Student: This site on an HPt domain-containing protein from Aliivibrio puts greasy helical surface beside acidic side chains. How can an antibody Fv cover the one without stranding the charges of the other?

The target: MINIEMLDDMFGGDKEITQQLFELYLEENATTGDIILTQYESNDLSALFHTSHTLSGALGNLCEMDILPKIKEIEAAAKTENTPNKETIDTVIEGLNKIKEQMRNHLSS

The starting Fv: VH: QLQLQESGPGLVKPSETLTLTCTVSGGSDDGILEAYVWIRQPPGKGLEWIGHIIAFEITIYNPSLKSRVTVSVDTSKNQFSLKLNSVAATDTALYYCARSWFDLNKKLKEIWGQGTLVTVSS VL: QSALTQPASVSGSPGQSITISCTGTSSDVRNLDYVSWYQQHPGKAPELMIYKVSFRASGVSDRFSGSKSGNTASLTISGLQAEDEADYYCSSYLPGKIKVFGGGTKLTVL

In silico complex, binder last:
């Protein structure tokens, strides 16, 4: 889950910056969970590494602290050409769906 | 044990470009970066914020310097840099780099370098 | 002509309490929820003392406290000690996360 209070503090209380960042994230990452699953099922570890690396950077910058360690597990395994655990993949996909819902709820409020 | 050290020339000629590098060293740091910051202090005067790099490598600059300044980061070297174009005598100052971040307890931490004096003179 | 105004100097005796003010001088600095305070000893880099109005940085004595009321933030130092003699700067953010410093206050311990 995104820590919205910490993110607001990071931007000095400028809530328009936070809103713009959520819109940018969703534009780039609304389907990233589906992309990760496809890459895992096809055993495309090079693509999985790049997708998880980019996602890790984006969520770290958004003060995400719950699923980020699991994304880094996927990244580390894929970097050394090892297949990540299915449970880790499923946890990340579920977490990405919850984050997407969190952001959409924040933007509609 | 995190430490910051500014490096660069102590003397720069008018109209030239000032380039400073800040090297971040010491222990691993678990947390979330808030900013890499450049600040200066003219001799005997107060602090002036130059600019910072925040999340998503967004750069924000002091409006009075915006046309002349660039701040950048090289995470592979644990370094960030300041470039100030077309310097004049009024750019003579002690230049500081700083790093701020939120630790695992969500508390803000901030460390400054000791500063490096830059003199603009012919 | 800083957006934050501080007195040029304040003084106090050992054991007393003193307060340093920081007043927003423009409509852009009316919300002081993100005021920080820095201590700078001669020849040294500034150190963060207080952030977000009243939160102490790690290792900062509870003799240092921060508050705000209206357009003015305050740093209070209780039980004044000789080592507290320094320059003190407040800072805040303008819209777009532009950082501004006050002009600084020289604290003299008599």
């Amino acid at each position: 889950m995104i820590n919205i209070e910490m993110l607001d503090d990071m931007f000095g209380g400028d809530k328009e910056i936070t809103q713009q960042l959520f819109e940018l994230y969703l534009e780039e990452n609304a389907t990233t969970g589906d992309i990760i699953l496809t890459q895992y099922e096809s055993n495309d570890l090079s693509a999985l590494f790049h997708t998880s690396h980019t996602l890790s950077g984006a969520l770290g910058n958004l003060c995400e602290m719950d699923i980020l360690p699991k994304i880094k597990e996927i990244e580390a395994a894929a970097k050394t050409e090892n297949t990540p655990n299915k449970e880790t993949i499923d946890t990340v996909i579920e977490g990405l769906n919850k984050i997407k819902e969190q952001m959409r709820n924040h933007l509609s409020s | 044990q995190l430490q910051l050290q500014e490096s660069g020339p102590g003397l720069v000629k008018p109209s030239e470009t000032l380039t400073l590098t800040c090297t971040v060293s010491g222990g691993s740091d678990d947390g979330i970066l808030e900013a890499y910051v450049w600040i200066r202090q003219p001799p005997g005067k107060g602090l002036e914020w130059i600019g910072h790099i925040i999340a998503f490598e967004i750069t924000i600059y002091n409006p009075s310097l915006k046309s002349r300044v660039t701040v950048s980061v090289d995470t592979s070297k644990n370094q960030f840099s300041l470039k100030l174009n077309s310097v004049a005598a009024t750019d003579t100052a002690l230049y500081y780099c700083a790093r701020s971040w939120f630790d695992l307890n969500k508390k803000l931490k901030e460390i400054w370098g000791q500063g490096t004096l830059v003199t603009v003179s012919s | 002509q800083s957006a934050l105004t501080q007195p040029a100097s304040v003084s106090g005796s050992p054991g007393q309490s003193i307060t340093i003010s920081c007043t927003g001088t423009s409509s852009d600095v009316r919300n002081l929820d993100y005021v920080s305070w820095y201590q700078q000893h001669p020849g040294k880099a500034p150190e963060l003392m207080i952030y977000k109005v009243s939160f102490r940085a790690s290792g900062v004595s509870d003799r240092f406290s921060g508050s705000k009321s209206g357009n003015t933030a305050s740093l209070t130092i209780s039980g004044l000690q000789a080592e507290d003699e320094a320059d003190y700067y407040c800072s805040s953010y303008l819209p777009g996360k532009i950082k501004v410093f006050g002009g600084g206050t020289k604290l003299t311990v008599l």

Tutor: We can compare substitutions, each step building on the running best. All structures here, and all verdicts on whether binding rises, falls or holds, are computed rather than measured. HC and LC mark the binder's heavy and light chains, and residues without a chain label are the target's. Numbering is sequential along each chain.

Student: HC I32 touches C63 and M65, while LC K97 lies against M10 and F11 and hydrogen-bonds to the M10 backbone. Is binding lower or higher after HC I32Y + LC K97A?

Tutor: Higher, by prediction, so both carry forward. The tyrosine keeps the old contacts and adds M6 and L68; the alanine loses the hydrogen bond and touches F11 and D14. A ring may cover this largely nonpolar patch better, though neither substitution is isolated.

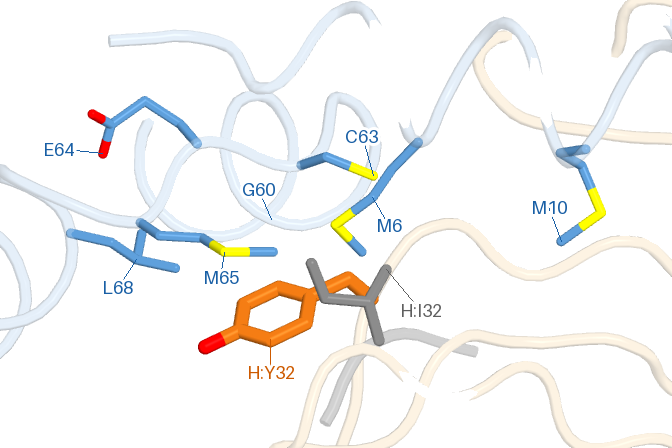
HC I32Y near M6, C63, M65 and L68, with the old side chain gray, the new one orange and target residues blue. The close-ups each come from a single predicted structure, whose polar contacts are dashed; only those that persist from model to model count as bonds in the text.

Student: HC Y32 now covers that patch, and HC L33 meets L7, M10, F11, N61 and C63. How does binding shift, if at all, with HC Y32E + HC L33I?

Tutor: It is predicted to shift downward. Glutamate keeps only M65, and isoleucine loses F11 and N61. A charge probably suits this greasy surface poorly, but either substitution could contribute.

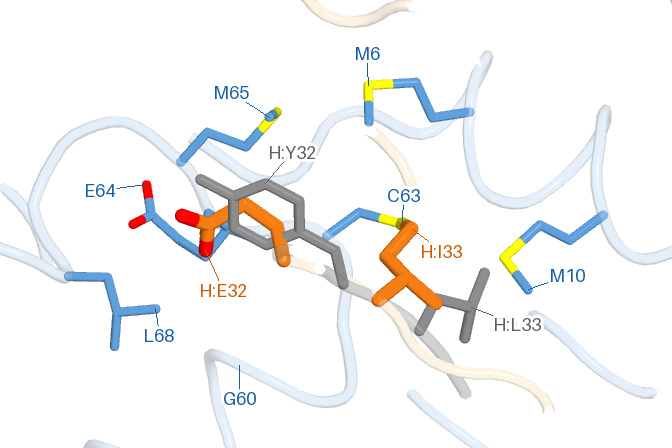
HC Y32E + HC L33I beside M10, C63 and M65.

Student: HC F56 rests on L21, L24, Y25 and L62, and HC Y32 on M6, C63, M65 and L68. Would HC Y32S + HC F56R make the binder better?

Tutor: Probably not; it looks worse. Serine only grazes the target, and arginine finds no lasting partner. The likely cost is uncovering both hydrophobic patches.

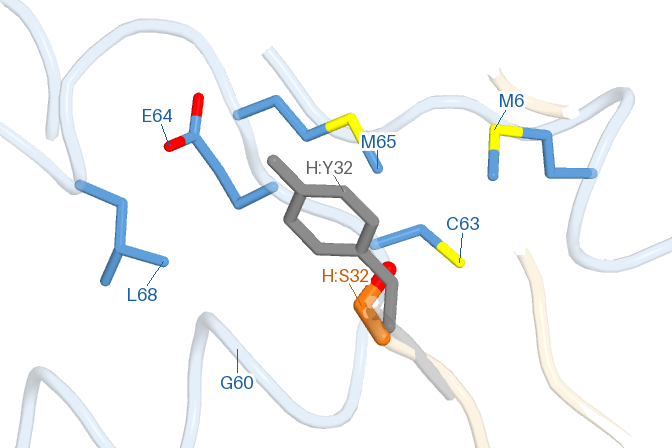
HC Y32S near M6, C63, M65 and L68.

Student: LC K52 forms salt bridges with E5 and D9, while LC F55 has no settled contact. Summarise the consequence of LC K52R + LC F55K.

Tutor: Enhanced predicted binding, and both join the running best. Arginine keeps the bridges, and the new lysine also pairs with E5 and D9. Extra positive charge plausibly complements these acids.

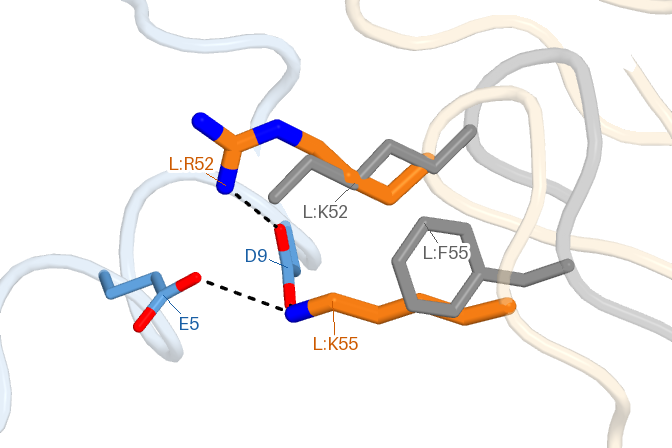
LC K52R + LC F55K with E5 and D9.

Student: LC Y34 lies over D8, D9, G12 and G13. Is binding lower or higher after LC Y34F?

Tutor: Neither; it is modelled as essentially the same, so tyrosine stays. Phenylalanine touches the same residues, suggesting that the hydroxyl adds little.

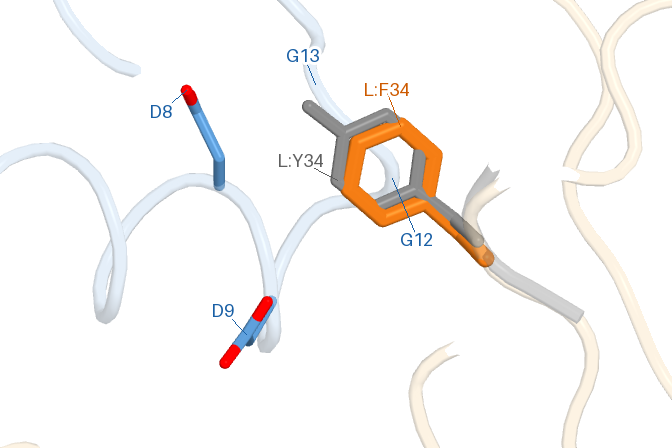
LC Y34F beside D8, D9, G12 and G13.

Student: LC R52 bridges to E5 and D9; LC Y93 touches F11 and G12 and hydrogen-bonds to the M10 backbone. Does binding shift with LC R52K + LC Y93M?

Tutor: Not appreciably in the prediction, and neither is kept. Lysine preserves the bridges, while methionine meets M10, F11 and G12 without the hydrogen bond. Retaining charge and packing may be enough.

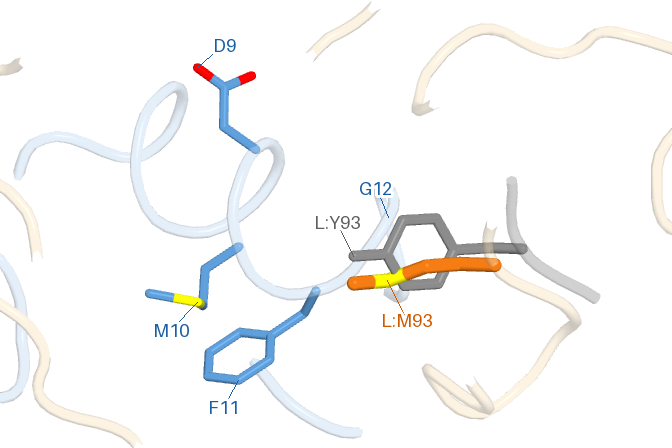
LC Y93M near M10, F11 and G12.

Student: HC A55 touches N61, and LC R52 still pairs with both acids. Would HC A55L + LC R52N improve the binder?

Tutor: Probably not; predicted binding falls. Leucine still meets only N61, asparagine trades the salt bridges for a hydrogen bond to D9, and HC F56 loses L21 and L24. Lost charge, crowding or both could be responsible.

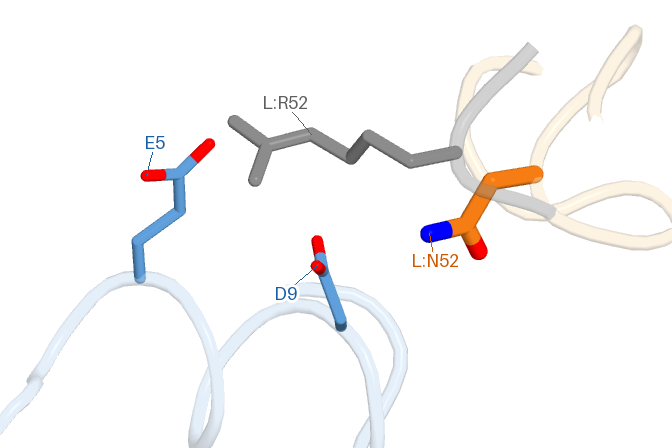
LC R52N with E5 and D9.

Student: LC G96 makes a backbone hydrogen bond to D14. What is the consequence of LC G96R?

Tutor: Essentially unaltered binding, as computed, so glycine remains. The backbone bond persists and no salt bridge appears. Merely placing a positive charge near an acid seems insufficient.

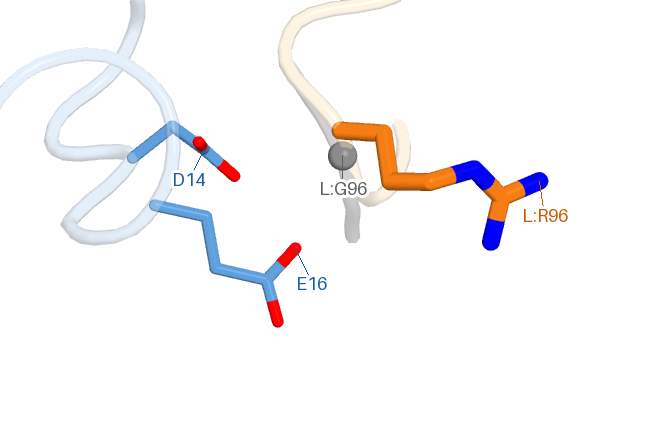
LC G96R near D14 and E16.

Student: Take HC F56, on L21, L24, Y25 and L62, and LC R52, on E5 and D9. Is binding lower or higher after HC F56V + LC R52Q?

Tutor: Lower, the prediction says. Valine makes no stable contact, glutamine only hydrogen-bonds to D9, and LC K55 loses its bridge to E5. Valine is presumably too short, and a neutral amide cannot supply an ion pair.

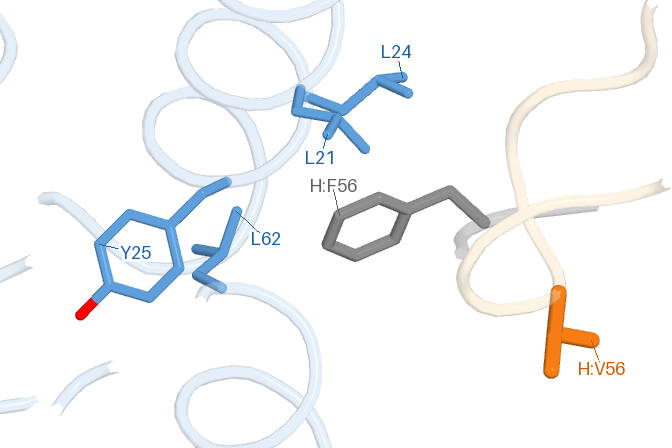
HC F56V beside L21, L24, Y25 and L62.

Student: In the running best, HC Y32 contacts C63, M65 and L68. How does binding shift with HC Y32F?

Tutor: It is expected to stay about level, and tyrosine is retained. Phenylalanine keeps those contacts and adds G60, so the ring apparently matters more than its hydroxyl.

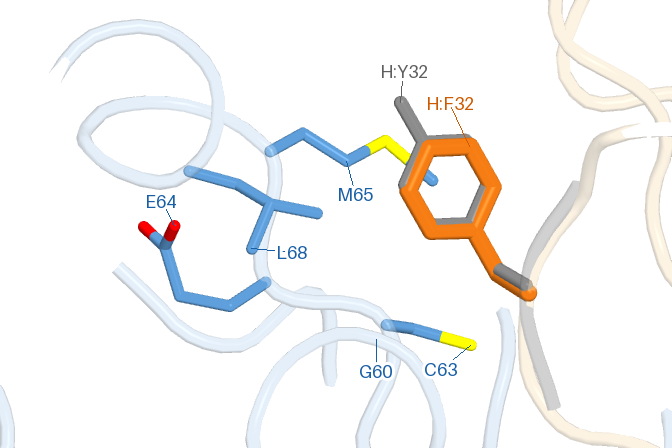
HC Y32F near G60, C63, M65 and L68.

Student: HC F102 sits against M6, D9 and M10, and LC Y34 against D8, D9, G12 and G13. Would HC F102L + LC Y34R make the binder better?

Tutor: Probably not; it looks far worse. Leucine loses D9, while arginine forms a salt bridge with D9 but gives up D8 and G13. HC F56 also loses L21 and L24. The new bridge seemingly cannot repay the lost packing, though the substitutions' shares are unknown.

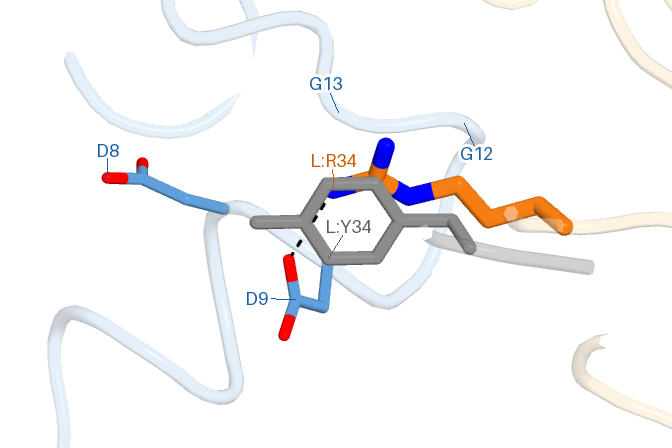
LC Y34R beside D8, D9, G12 and G13.

Student: HC I60 touches I17, and LC Y93 engages F11, G12 and the M10 backbone. Summarise the effect of HC I60L + LC Y93G.

Tutor: Reduced binding is predicted. Leucine still reaches I17, but glycine has no consistent contact. Removing the ring is the likelier cause, although this step cannot separate them.

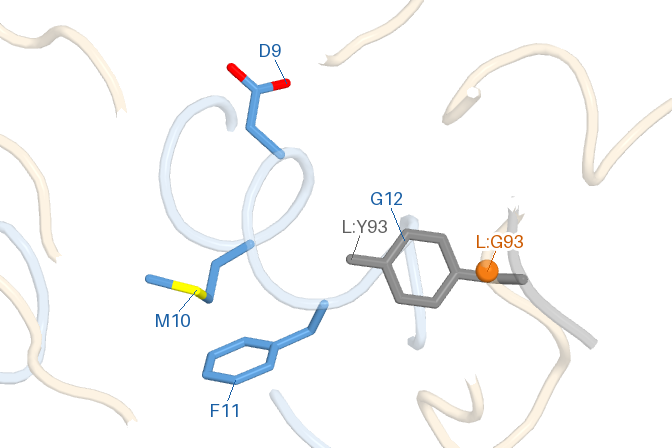
LC Y93G near M10, F11 and G12.

Student: HC L33 contacts L7, M10, F11, N61 and C63, and its backbone hydrogen-bonds to that of G60. Is binding lower or higher after HC L33G?

Tutor: Far higher in the prediction, making this the running best. Glycine keeps only the G60 bond, while HC Y32 gains E64 and HC I54 gains L21. Those contacts hardly explain so large a gain. Perhaps leucine crowds the interface, or glycine allows a more comfortable loop conformation.

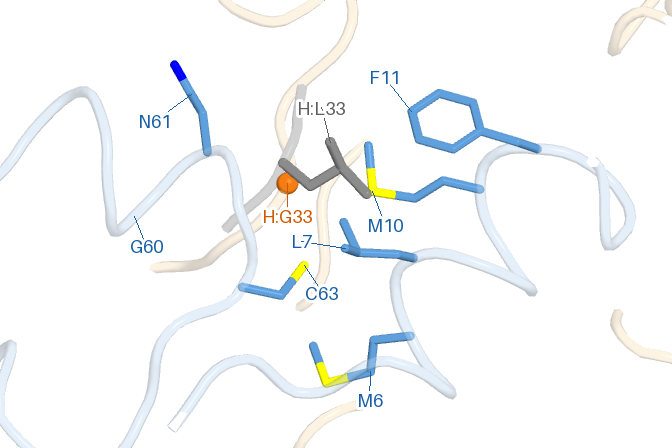
HC L33G among L7, M10, F11, G60, N61 and C63.

Student: HC A55 now just brushes L21 and N61. How does binding shift, if at all, with HC A55K?

Tutor: Downward, as modelled. Lysine only skims N61, HC I54 loses L21, and HC F56 loses L21 and L24. As with leucine here earlier, a larger side chain may dislodge the neighbouring ring.

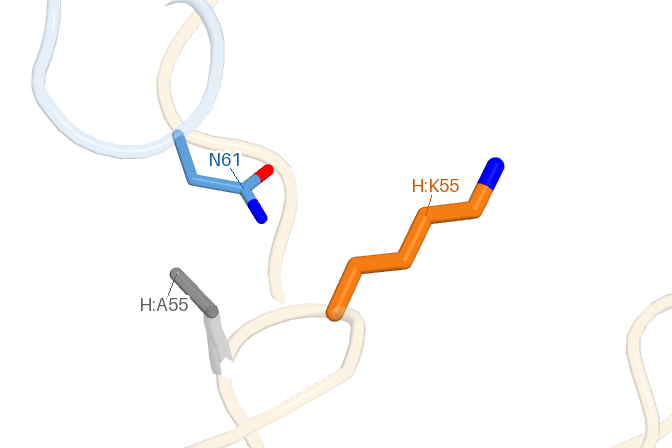
HC A55K near N61, with the old binder laid onto the new pose.

Student: HC G33 holds its backbone bond to G60, and LC Y34 covers D8, D9, G12 and G13. Would HC G33T + LC Y34R improve things?

Tutor: Probably not; predicted binding is far weaker. Threonine keeps the G60 bond, touches M10, N61 and C63, and hydrogen-bonds to the N61 backbone. Arginine retains the ring's neighbours and bridges to D9, but LC K55 loses its own bridge there. Renewed crowding or competition for D9 might outweigh the added contacts.

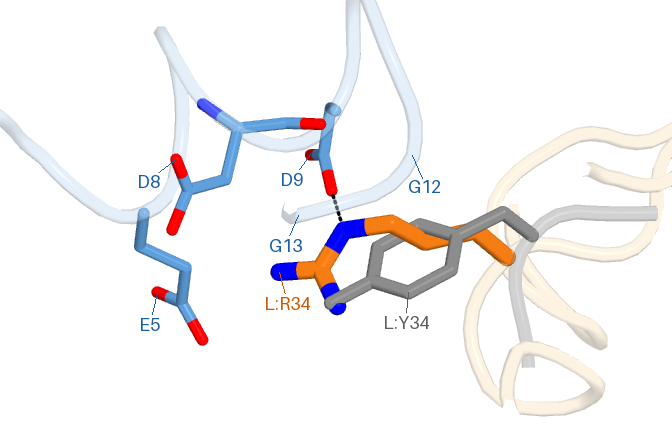
LC Y34R with E5, D8, D9, G12 and G13.

Student: HC F56 occupies its patch of L21, L24, Y25 and L62, and HC I60 meets I17. What is the consequence of HC F56Y + HC I60E?

Tutor: Reduced computed binding. Tyrosine leaves the patch and scarcely reaches N61, while glutamate stays against I17. Each brings a polar group to a greasy spot, which probably costs favorable interactions with water.

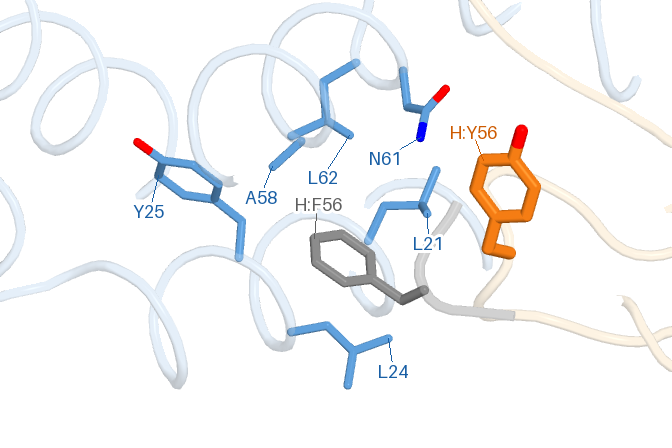
HC F56Y near L21, L24, Y25, N61 and L62.

Student: Which design comes out best overall?

Tutor: The one carrying HC I32Y + HC L33G + LC K52R + LC F55K + LC K97A. It is predicted to bind far better than the start, with a confidently modelled interface.

Its sequence: VH: QLQLQESGPGLVKPSETLTLTCTVSGGSDDGYGEAYVWIRQPPGKGLEWIGHIIAFEITIYNPSLKSRVTVSVDTSKNQFSLKLNSVAATDTALYYCARSWFDLNKKLKEIWGQGTLVTVSS VL: QSALTQPASVSGSPGQSITISCTGTSSDVRNLDYVSWYQQHPGKAPELMIYRVSKRASGVSDRFSGSKSGNTASLTISGLQAEDEADYYCSSYLPGAIKVFGGGTKLTVL

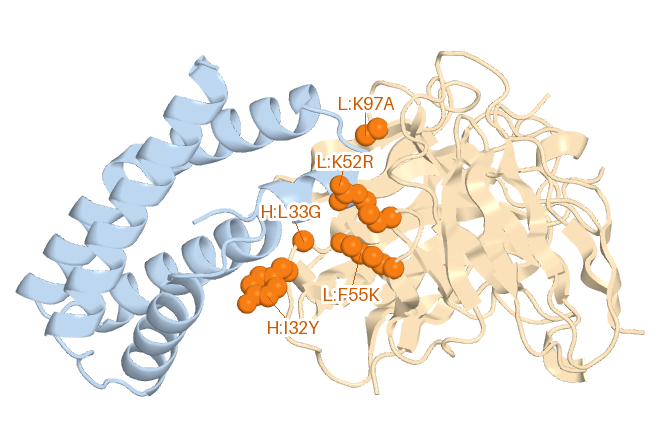
The final complex, with the target pale blue, the binder pale orange and side chains that differ from the start as orange spheres.

Student: So what does this target want from a binder?

Tutor: The predictions favor rings on its nonpolar patches: tyrosine or phenylalanine at HC 32 against C63, M65 and L68, and phenylalanine at HC 56 against L21, L24, Y25 and L62, flanked by HC I54, HC I58 and HC I60. They also favor keeping HC F102 over M6 and M10, an aromatic at LC 34, and tyrosine or methionine at LC 93. Positive side chains at LC 52 and LC 55 suit E5 and D9. Small residues matter too, above all glycine at HC 33, along with alanine at HC 55.

They argue against bulk at those small positions, charged replacements on the hydrophobic patches, a neutral LC 52 and arginine at LC 34. Much of that rests on paired substitutions, so the clearest single lessons are to leave room at HC 33 and HC 55.